# Designing a nanobody against PsbQ

The target is photosystem II protein PsbQ from Cyanophyceae: MLRVPGVVADLTTSLTVEEKVAFRRQSIRVMKEQFELATVAAKAQDYAIARDNFFVPGRRIWFMFGGTIKRQSPTLYEPLQSRLNRINTSLGQSRPQQNALMSDLQEVNRLMQQAVTTSDANL

The starting nanobody, numbered sequentially along its chain: QVQLVESGGGLVQAGGSLRLSCAASGYTSSLFNMGWYRQAPGKERELVAGISIIVGFTYYADSVKGRFTISRDNAKNTVYLQMNSLKPEDTAVYYCAAQGLRSVTFDYWGQGTQVTVSS

This is the structural model for those sequences.
Amino acid sequence: MLRVPGVVADLTTSLTVEEKVAFRRQSIRVMKEQFELATVAAKAQDYAIARDNFFVPGRRIWFMFGGTIKRQSPTLYEPLQSRLNRINTSLGQSRPQQNALMSDLQEVNRLMQQAVTTSDANL
Amino acid sequence: QVQLVESGGGLVQAGGSLRLSCAASGYTSSLFNMGWYRQAPGKERELVAGISIIVGFTYYADSVKGRFTISRDNAKNTVYLQMNSLKPEDTAVYYCAAQGLRSVTFDYWGQGTQVTVSS
């Protein structure tokens, strides 16, 4: 009988502890880079491009690693979560409020530098 | 939908090399991870190498570390598995698999390509 592949563990279930740490560190650096690109696009009011660079890191990567950031730096987690939620709502609209969006993105960029530093310093 | 097509399999002598290709088509912007699995007769399917497309992170099973390399081309729609220093125990059907942005599992699979390593 030909077995159809269907239910297989995702990439992360195959990783050692060391590989999970490396994956987290790389993921958080990519998140920072993508938010910086979203900020450049949003400043130019290219909201389609801003969405493309925001939603994967702000939803998928944050979903994977936000809890770890909360454990490692609770004082970083709260303002980052709050701003990411506001940006998610704003970019989900057809006409984001430009000044508020830029303020939130700029603060996220500042906090993300700290998130990279925290992630790199921890196991 | 996403379609995956493998190529590059074949018969090779032990110590030889093969390069597998996996071409993705359809809504490929929706892909998060891709990987190569293999299944030898009578054995369970195992993840051999994986790549997180957005993150760029790579994974290798211990049995292939240092011999196999997963990579992605400039177009980002094709993933390769360079297999060097092949051994008879590498003989298997190799499957390309992909995971979408919203999935926790690999939901897209190719039909597989046979790799046979002779002693």

Every structure and outcome here, and so every claim about binding, is computed rather than measured.

## CDR3

Problem 1. The starting design has no reliable pose, so its Leu101 and Arg102 have no defined partners. What do L101I and R102W do together?

Solution. The pair ranks higher and becomes the baseline. Ile101 rests against target Val56 and hydrogen-bonds through its backbone to target Arg60, while Trp102 lies against target Arg59. These contacts may anchor the loop, though neither mutation can take the credit alone.

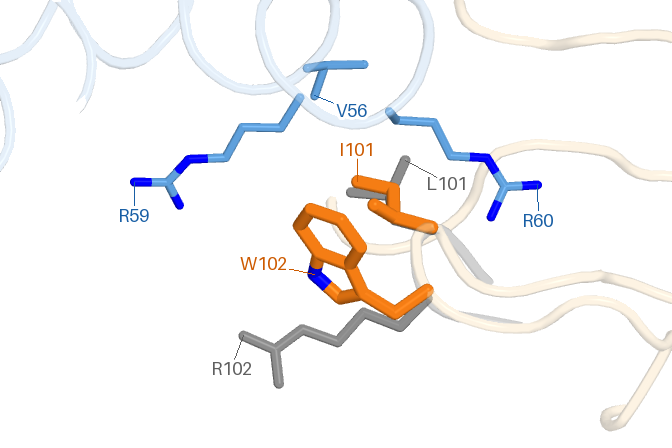
L101I and R102W beside target Val56, Arg59 and Arg60, with old side chains in gray, new ones in orange and target residues in blue. In every panel, a dashed line is a polar contact in that particular model; only those that persist from model to model count as bonds in the text.

Problem 2. Binder Asp107 makes no consistent contact with the target. How does D107L fare?

Solution. It ranks lower, and the binder no longer settles into a clear pose. The contacts do not explain why.

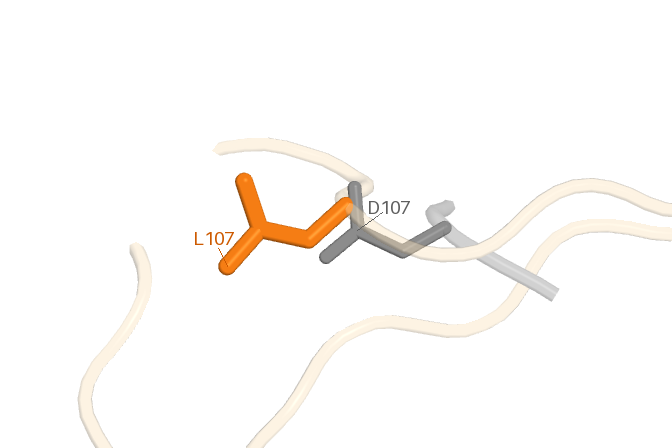
D107L, with no target residue near enough to be drawn.

## CDR2 and the helix around target Phe23

Problem 3. Binder Val55 nestles against target Phe23, Gln26 and Ser27, and its backbone hydrogen-bonds to Gln26. What follows from V55P?

Solution. The result is a predicted loss, with an uncertain pose. Proline restricts the backbone and lacks an amide hydrogen, either of which could disturb the fit against Gln26.

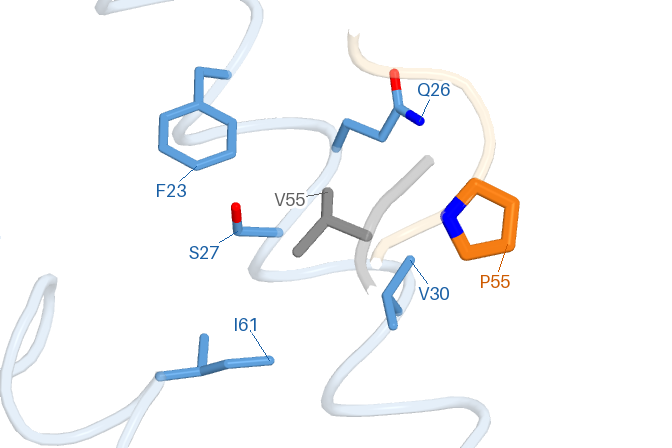
V55P laid onto the baseline pose, near target Phe23, Gln26, Ser27, Val30 and Ile61.

Problem 4. What if the same valine, against target Phe23, Gln26 and Ser27, is lengthened by V55L?

Solution. This is also expected to hurt, and no dependable pose emerges. Leucine is hydrophobic too, so the site probably prefers valine's compact, branched shape.

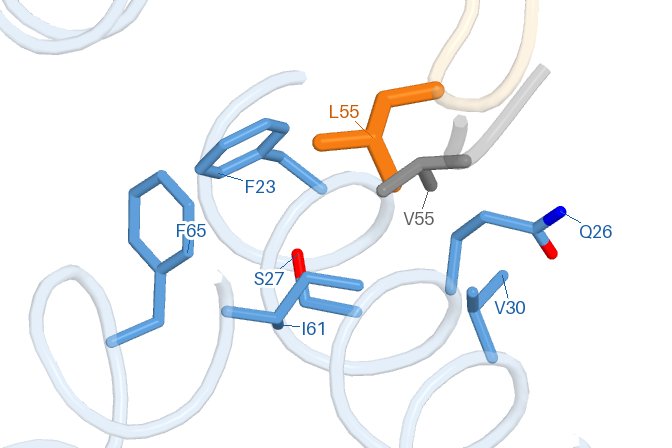
V55L among target Phe23, Gln26, Ser27, Val30, Ile61 and Phe65.

Problem 5. Binder Phe57 covers target Leu15, Glu19, Ala22 and Phe23. What is the effect of F57L?

Solution. The design ranks far lower and loses its defined placement. Leucine probably cannot reproduce the fit of a flat phenyl ring across these residues.

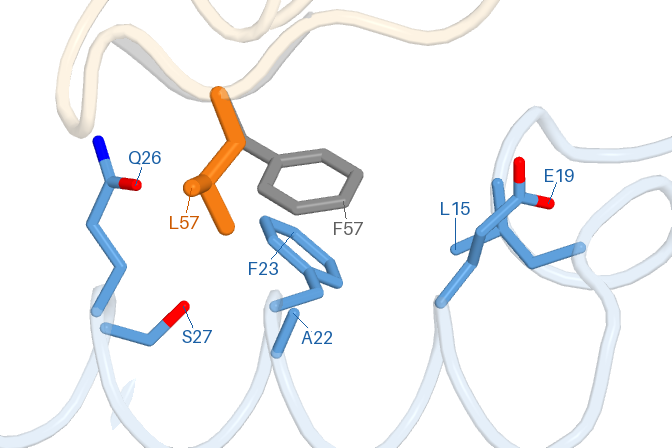
F57L laid onto the baseline pose, near target Leu15, Glu19, Ala22, Phe23, Gln26 and Ser27.

Problem 6. Binder Gly56 only grazes target Gln26. How does G56S compare?

Solution. A large predicted loss follows, with no reliable pose. Serine may cost the loop some freedom while offering nothing in return, but the contacts leave the cause open.

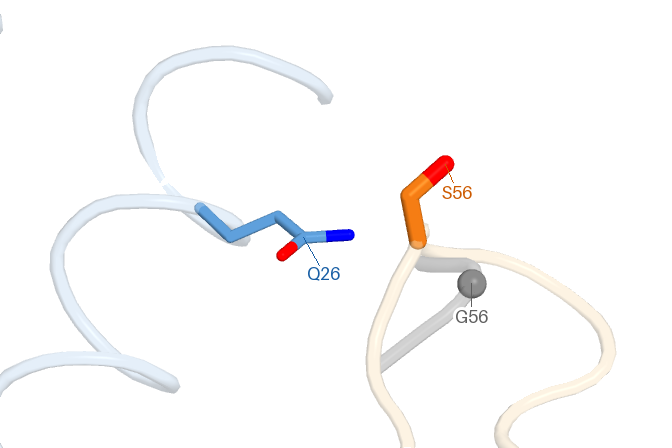
G56S laid onto the baseline pose, beside target Gln26.

## Around target Asp10, Leu11 and Gln26

Problem 7. Binder Gly50 brushes target Leu11, and binder Gln99 lightly touches target Asp10 and Arg60. What comes of G50M with Q99R?

Solution. Together they are expected to hurt badly, and the pose becomes uncertain. Methionine might crowd Leu11, or the new arginine might repel Arg60; this trial cannot separate the two.

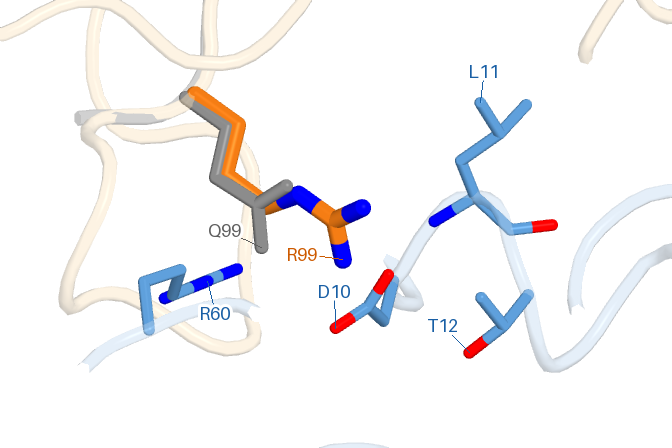
Q99R laid onto the baseline pose, near target Asp10, Leu11, Thr12 and Arg60.

Problem 8. Binder Asn33, in CDR1, rests on target Leu11, while binder Ile101 contacts target Val56 and Arg60. How do N33V and I101L fare together?

Solution. The variant ranks far lower and has no settled pose. Restoring the original leucine may loosen the fit against Val56, but with two mutations the blame cannot be assigned.

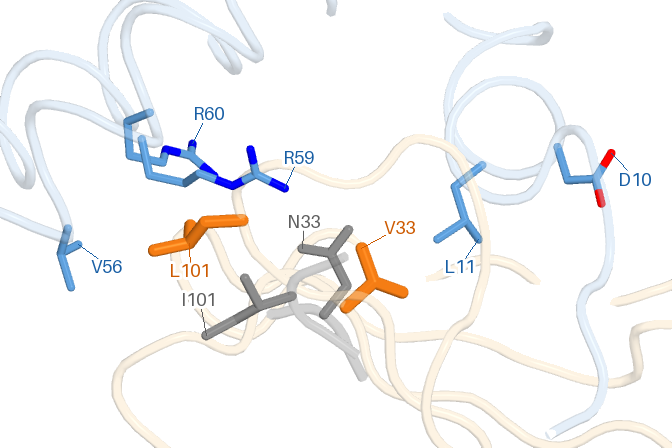
I101L and N33V with target Asp10, Leu11, Val56, Arg59 and Arg60.

Problem 9. Binder Gly56 has just its slight contact with target Gln26. What does G56D do?

Solution. The baseline stays ahead: aspartate brings a predicted loss and an unclear pose. A short acidic side chain apparently finds no useful partner here.

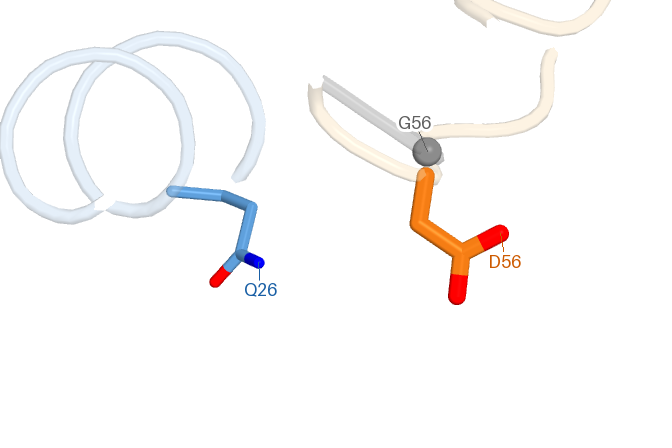
G56D beside target Gln26.

Problem 10. In CDR3, binder Phe106 leans on target Val8 and Asp10. What happens with F106H?

Solution. It ranks lower, without a trustworthy pose. Histidine's smaller, more polar ring is probably a poorer match for Val8.

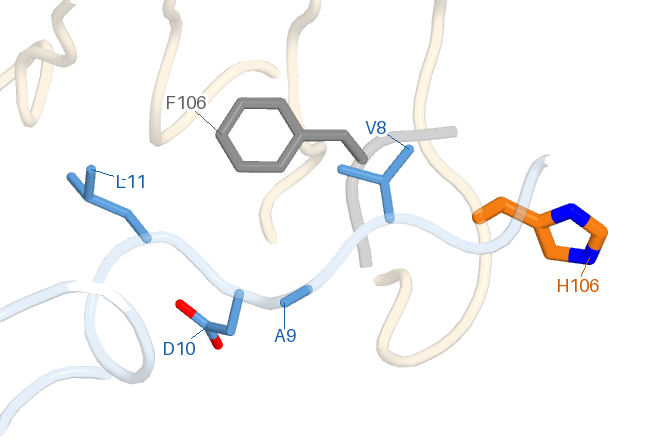
F106H laid onto the baseline pose, near target Val8, Ala9, Asp10 and Leu11.

## CDR2 and its flanks

Problem 11. Binder Ser52 sits against target Phe23. How does S52D change the prediction?

Solution. Aspartate is expected to hurt, and the binder's placement becomes doubtful. Burying a charge against a nonpolar ring is likely to be costly.

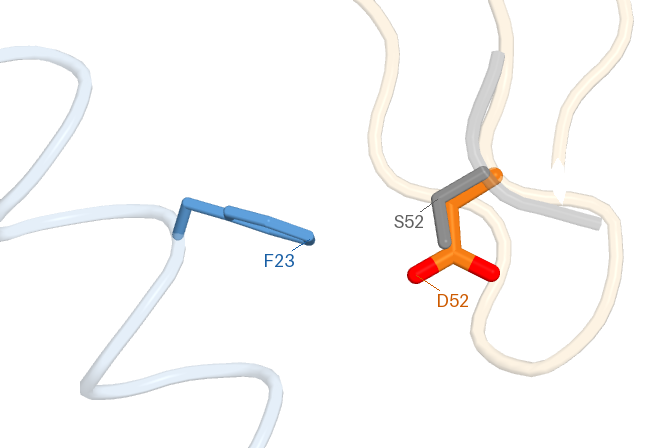
S52D laid onto the baseline pose, beside target Phe23.

Problem 12. Binder Tyr59 touches target Leu11, Ser14 and Leu15 and hydrogen-bonds to the backbone of Ser14. What does Y59W bring?

Solution. The design ranks about the same, so the baseline keeps tyrosine. The pose shifts, and Trp59 retains only the Leu15 contact, which binder Phe57 loses. Binder Leu47 now meets target Ser14, and binder Ile101 lies against target Arg60, so gains and losses may simply cancel.

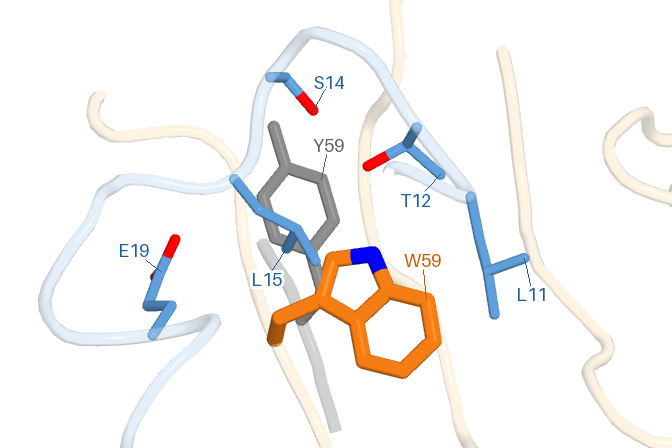
Y59W with target Leu11, Thr12, Ser14, Leu15 and Glu19.

Problem 13. Binder Gly56 still just skims target Gln26. What is the effect of G56R?

Solution. It gives a large predicted gain and joins the baseline. Arg56 forms a salt bridge with target Glu33, although binder Phe57 lets go of target Leu15 and Glu19. Length and positive charge together probably explain why arginine helps where serine and aspartate hurt.

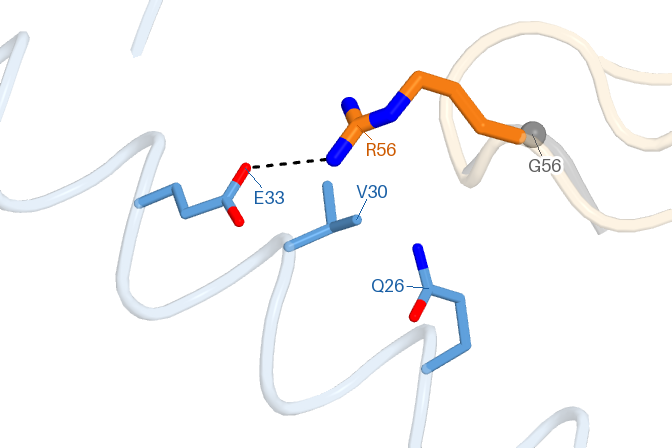
G56R with target Gln26, Val30 and Glu33.

Problem 14. Binder Ser52 contacts target Phe23 alone. How does S52F fare?

Solution. Phenylalanine ranks higher and is carried forward. It touches both Leu11 and Phe23 of the target, suggesting that it fills a hydrophobic space ill suited to aspartate. The gain comes despite binder Phe32 leaving target Ile61 and binder Ser103 losing its backbone hydrogen bond to target Arg60.

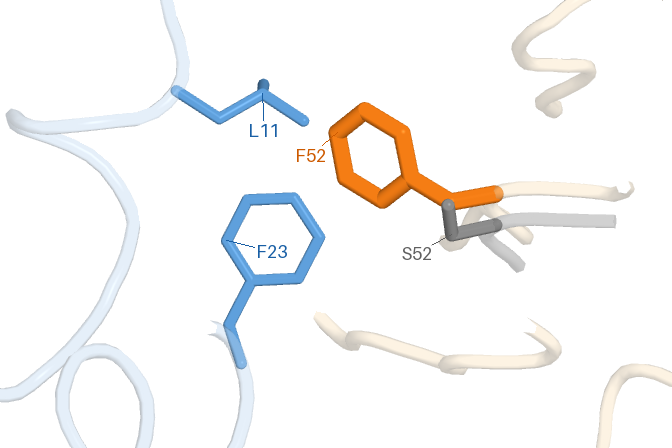
S52F with target Leu11 and Phe23.

## Contacts across the three loops

Problem 15. Binder Trp102 lies on target Arg59 and Arg60, and binder Val104 shares a backbone-to-backbone hydrogen bond with target Ala9. What do W102V and V104Y do together?

Solution. They produce a predicted loss. Val102 hardly reaches Arg60, while Tyr104 trades the Ala9 bond for contact with target Arg60 and Phe63. Binder Ser103 regains its bond to Arg60, but binder Ile101 no longer rests against that residue. Losing tryptophan's broad face may matter, though neither mutation is tested alone.

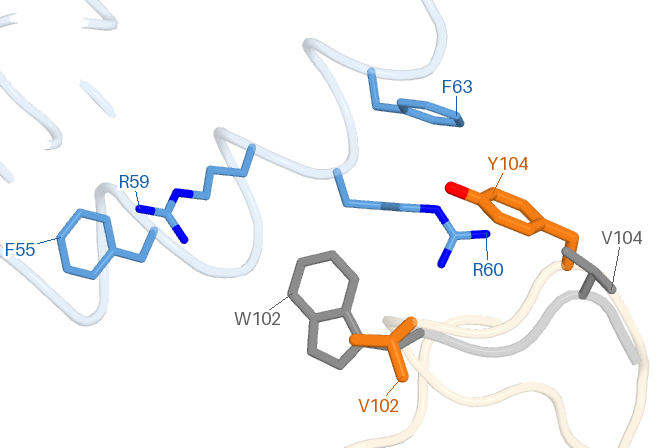
V104Y and W102V with target Phe55, Arg59, Arg60 and Phe63.

Problem 16. Binder Phe57 now rests on target Ala22 and Phe23. What follows from F57W?

Solution. The design ranks far lower. Trp57 keeps both contacts and adds target Gln26, and binder Ser103 recovers its bond to target Arg60, so the contacts do not account for the drop. With leucine also a large loss, the site seems particular about size and shape.

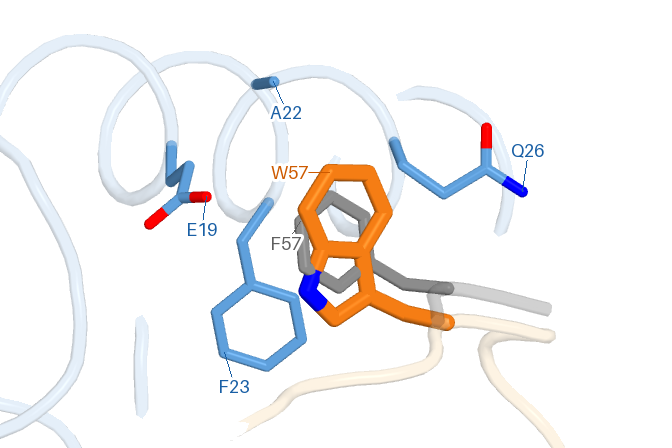
F57W with target Glu19, Ala22, Phe23 and Gln26.

Problem 17. In the current baseline, binder Asn33 makes only glancing contact with target Ala9. What does N33V do alone?

Solution. It is expected to help and is kept. The pose shifts, and Val33 meets target Val7 and Val8, a plausible hydrophobic match. Binder Leu47 gains target Asp10 and Leu11, binder Phe52 gains target Val8, and binder Trp102 leaves target Arg60. The loss in trial 8 may therefore reflect I101L, though the baseline has also changed since then.

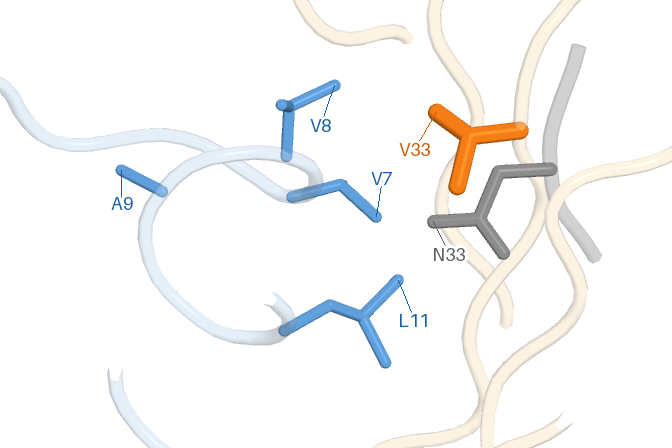
N33V with target Val7, Val8, Ala9 and Leu11.

## The whole interface

The best design carries N33V, S52F, G56R, L101I and R102W. It ranks far higher than the start, and its interface is predicted with confidence.

Its sequence is: QVQLVESGGGLVQAGGSLRLSCAASGYTSSLFVMGWYRQAPGKERELVAGIFIIVRFTYYADSVKGRFTISRDNAKNTVYLQMNSLKPEDTAVYYCAAQGIWSVTFDYWGQGTQVTVSS

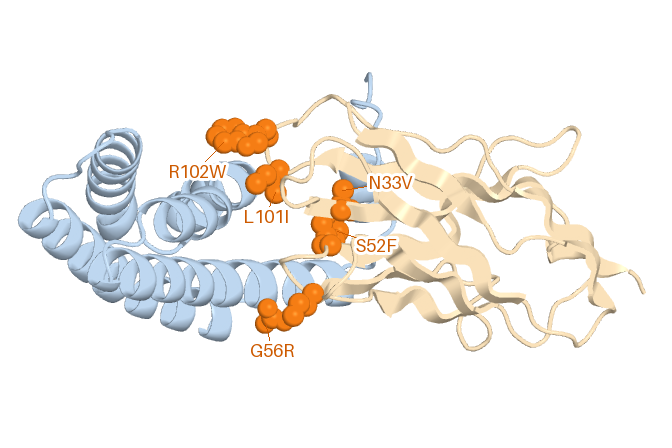
The final complex, with the target in pale blue, the binder in pale orange and side chains that differ from the start as orange spheres.

The predictions favor a largely hydrophobic CDR2 around target Phe23: phenylalanines at binder positions 52 and 57 and a compact valine at 55. They also favor a long, positive side chain at 56, where arginine reaches target Glu33. Binder Tyr59 covers target Leu11, Ser14 and Leu15, and tryptophan offers no advantage there.

Target Val7 and Val8 suit a small hydrophobic residue at binder position 33. In CDR3, the favored pairing is Ile101 against target Val56 with Trp102 against target Phe55 and Arg59. The final model also places binder Phe32 on target Arg60, Ile61 and Met64. Polar links join binder Tyr37 to target Asp10, binder Lys65 to target Glu19, binder Gln99 to target Arg60, and binder Asp107 to the backbone of target Val7.

On the binder, the predictions argue against aspartate at 52 or 56, serine at 56, proline or leucine at 55, histidine at 106 and leucine at 107. They also disfavor the pairs G50M with Q99R and W102V with V104Y. Phe57 is best left as it is, since both a smaller and a larger hydrophobic side chain bring large predicted losses.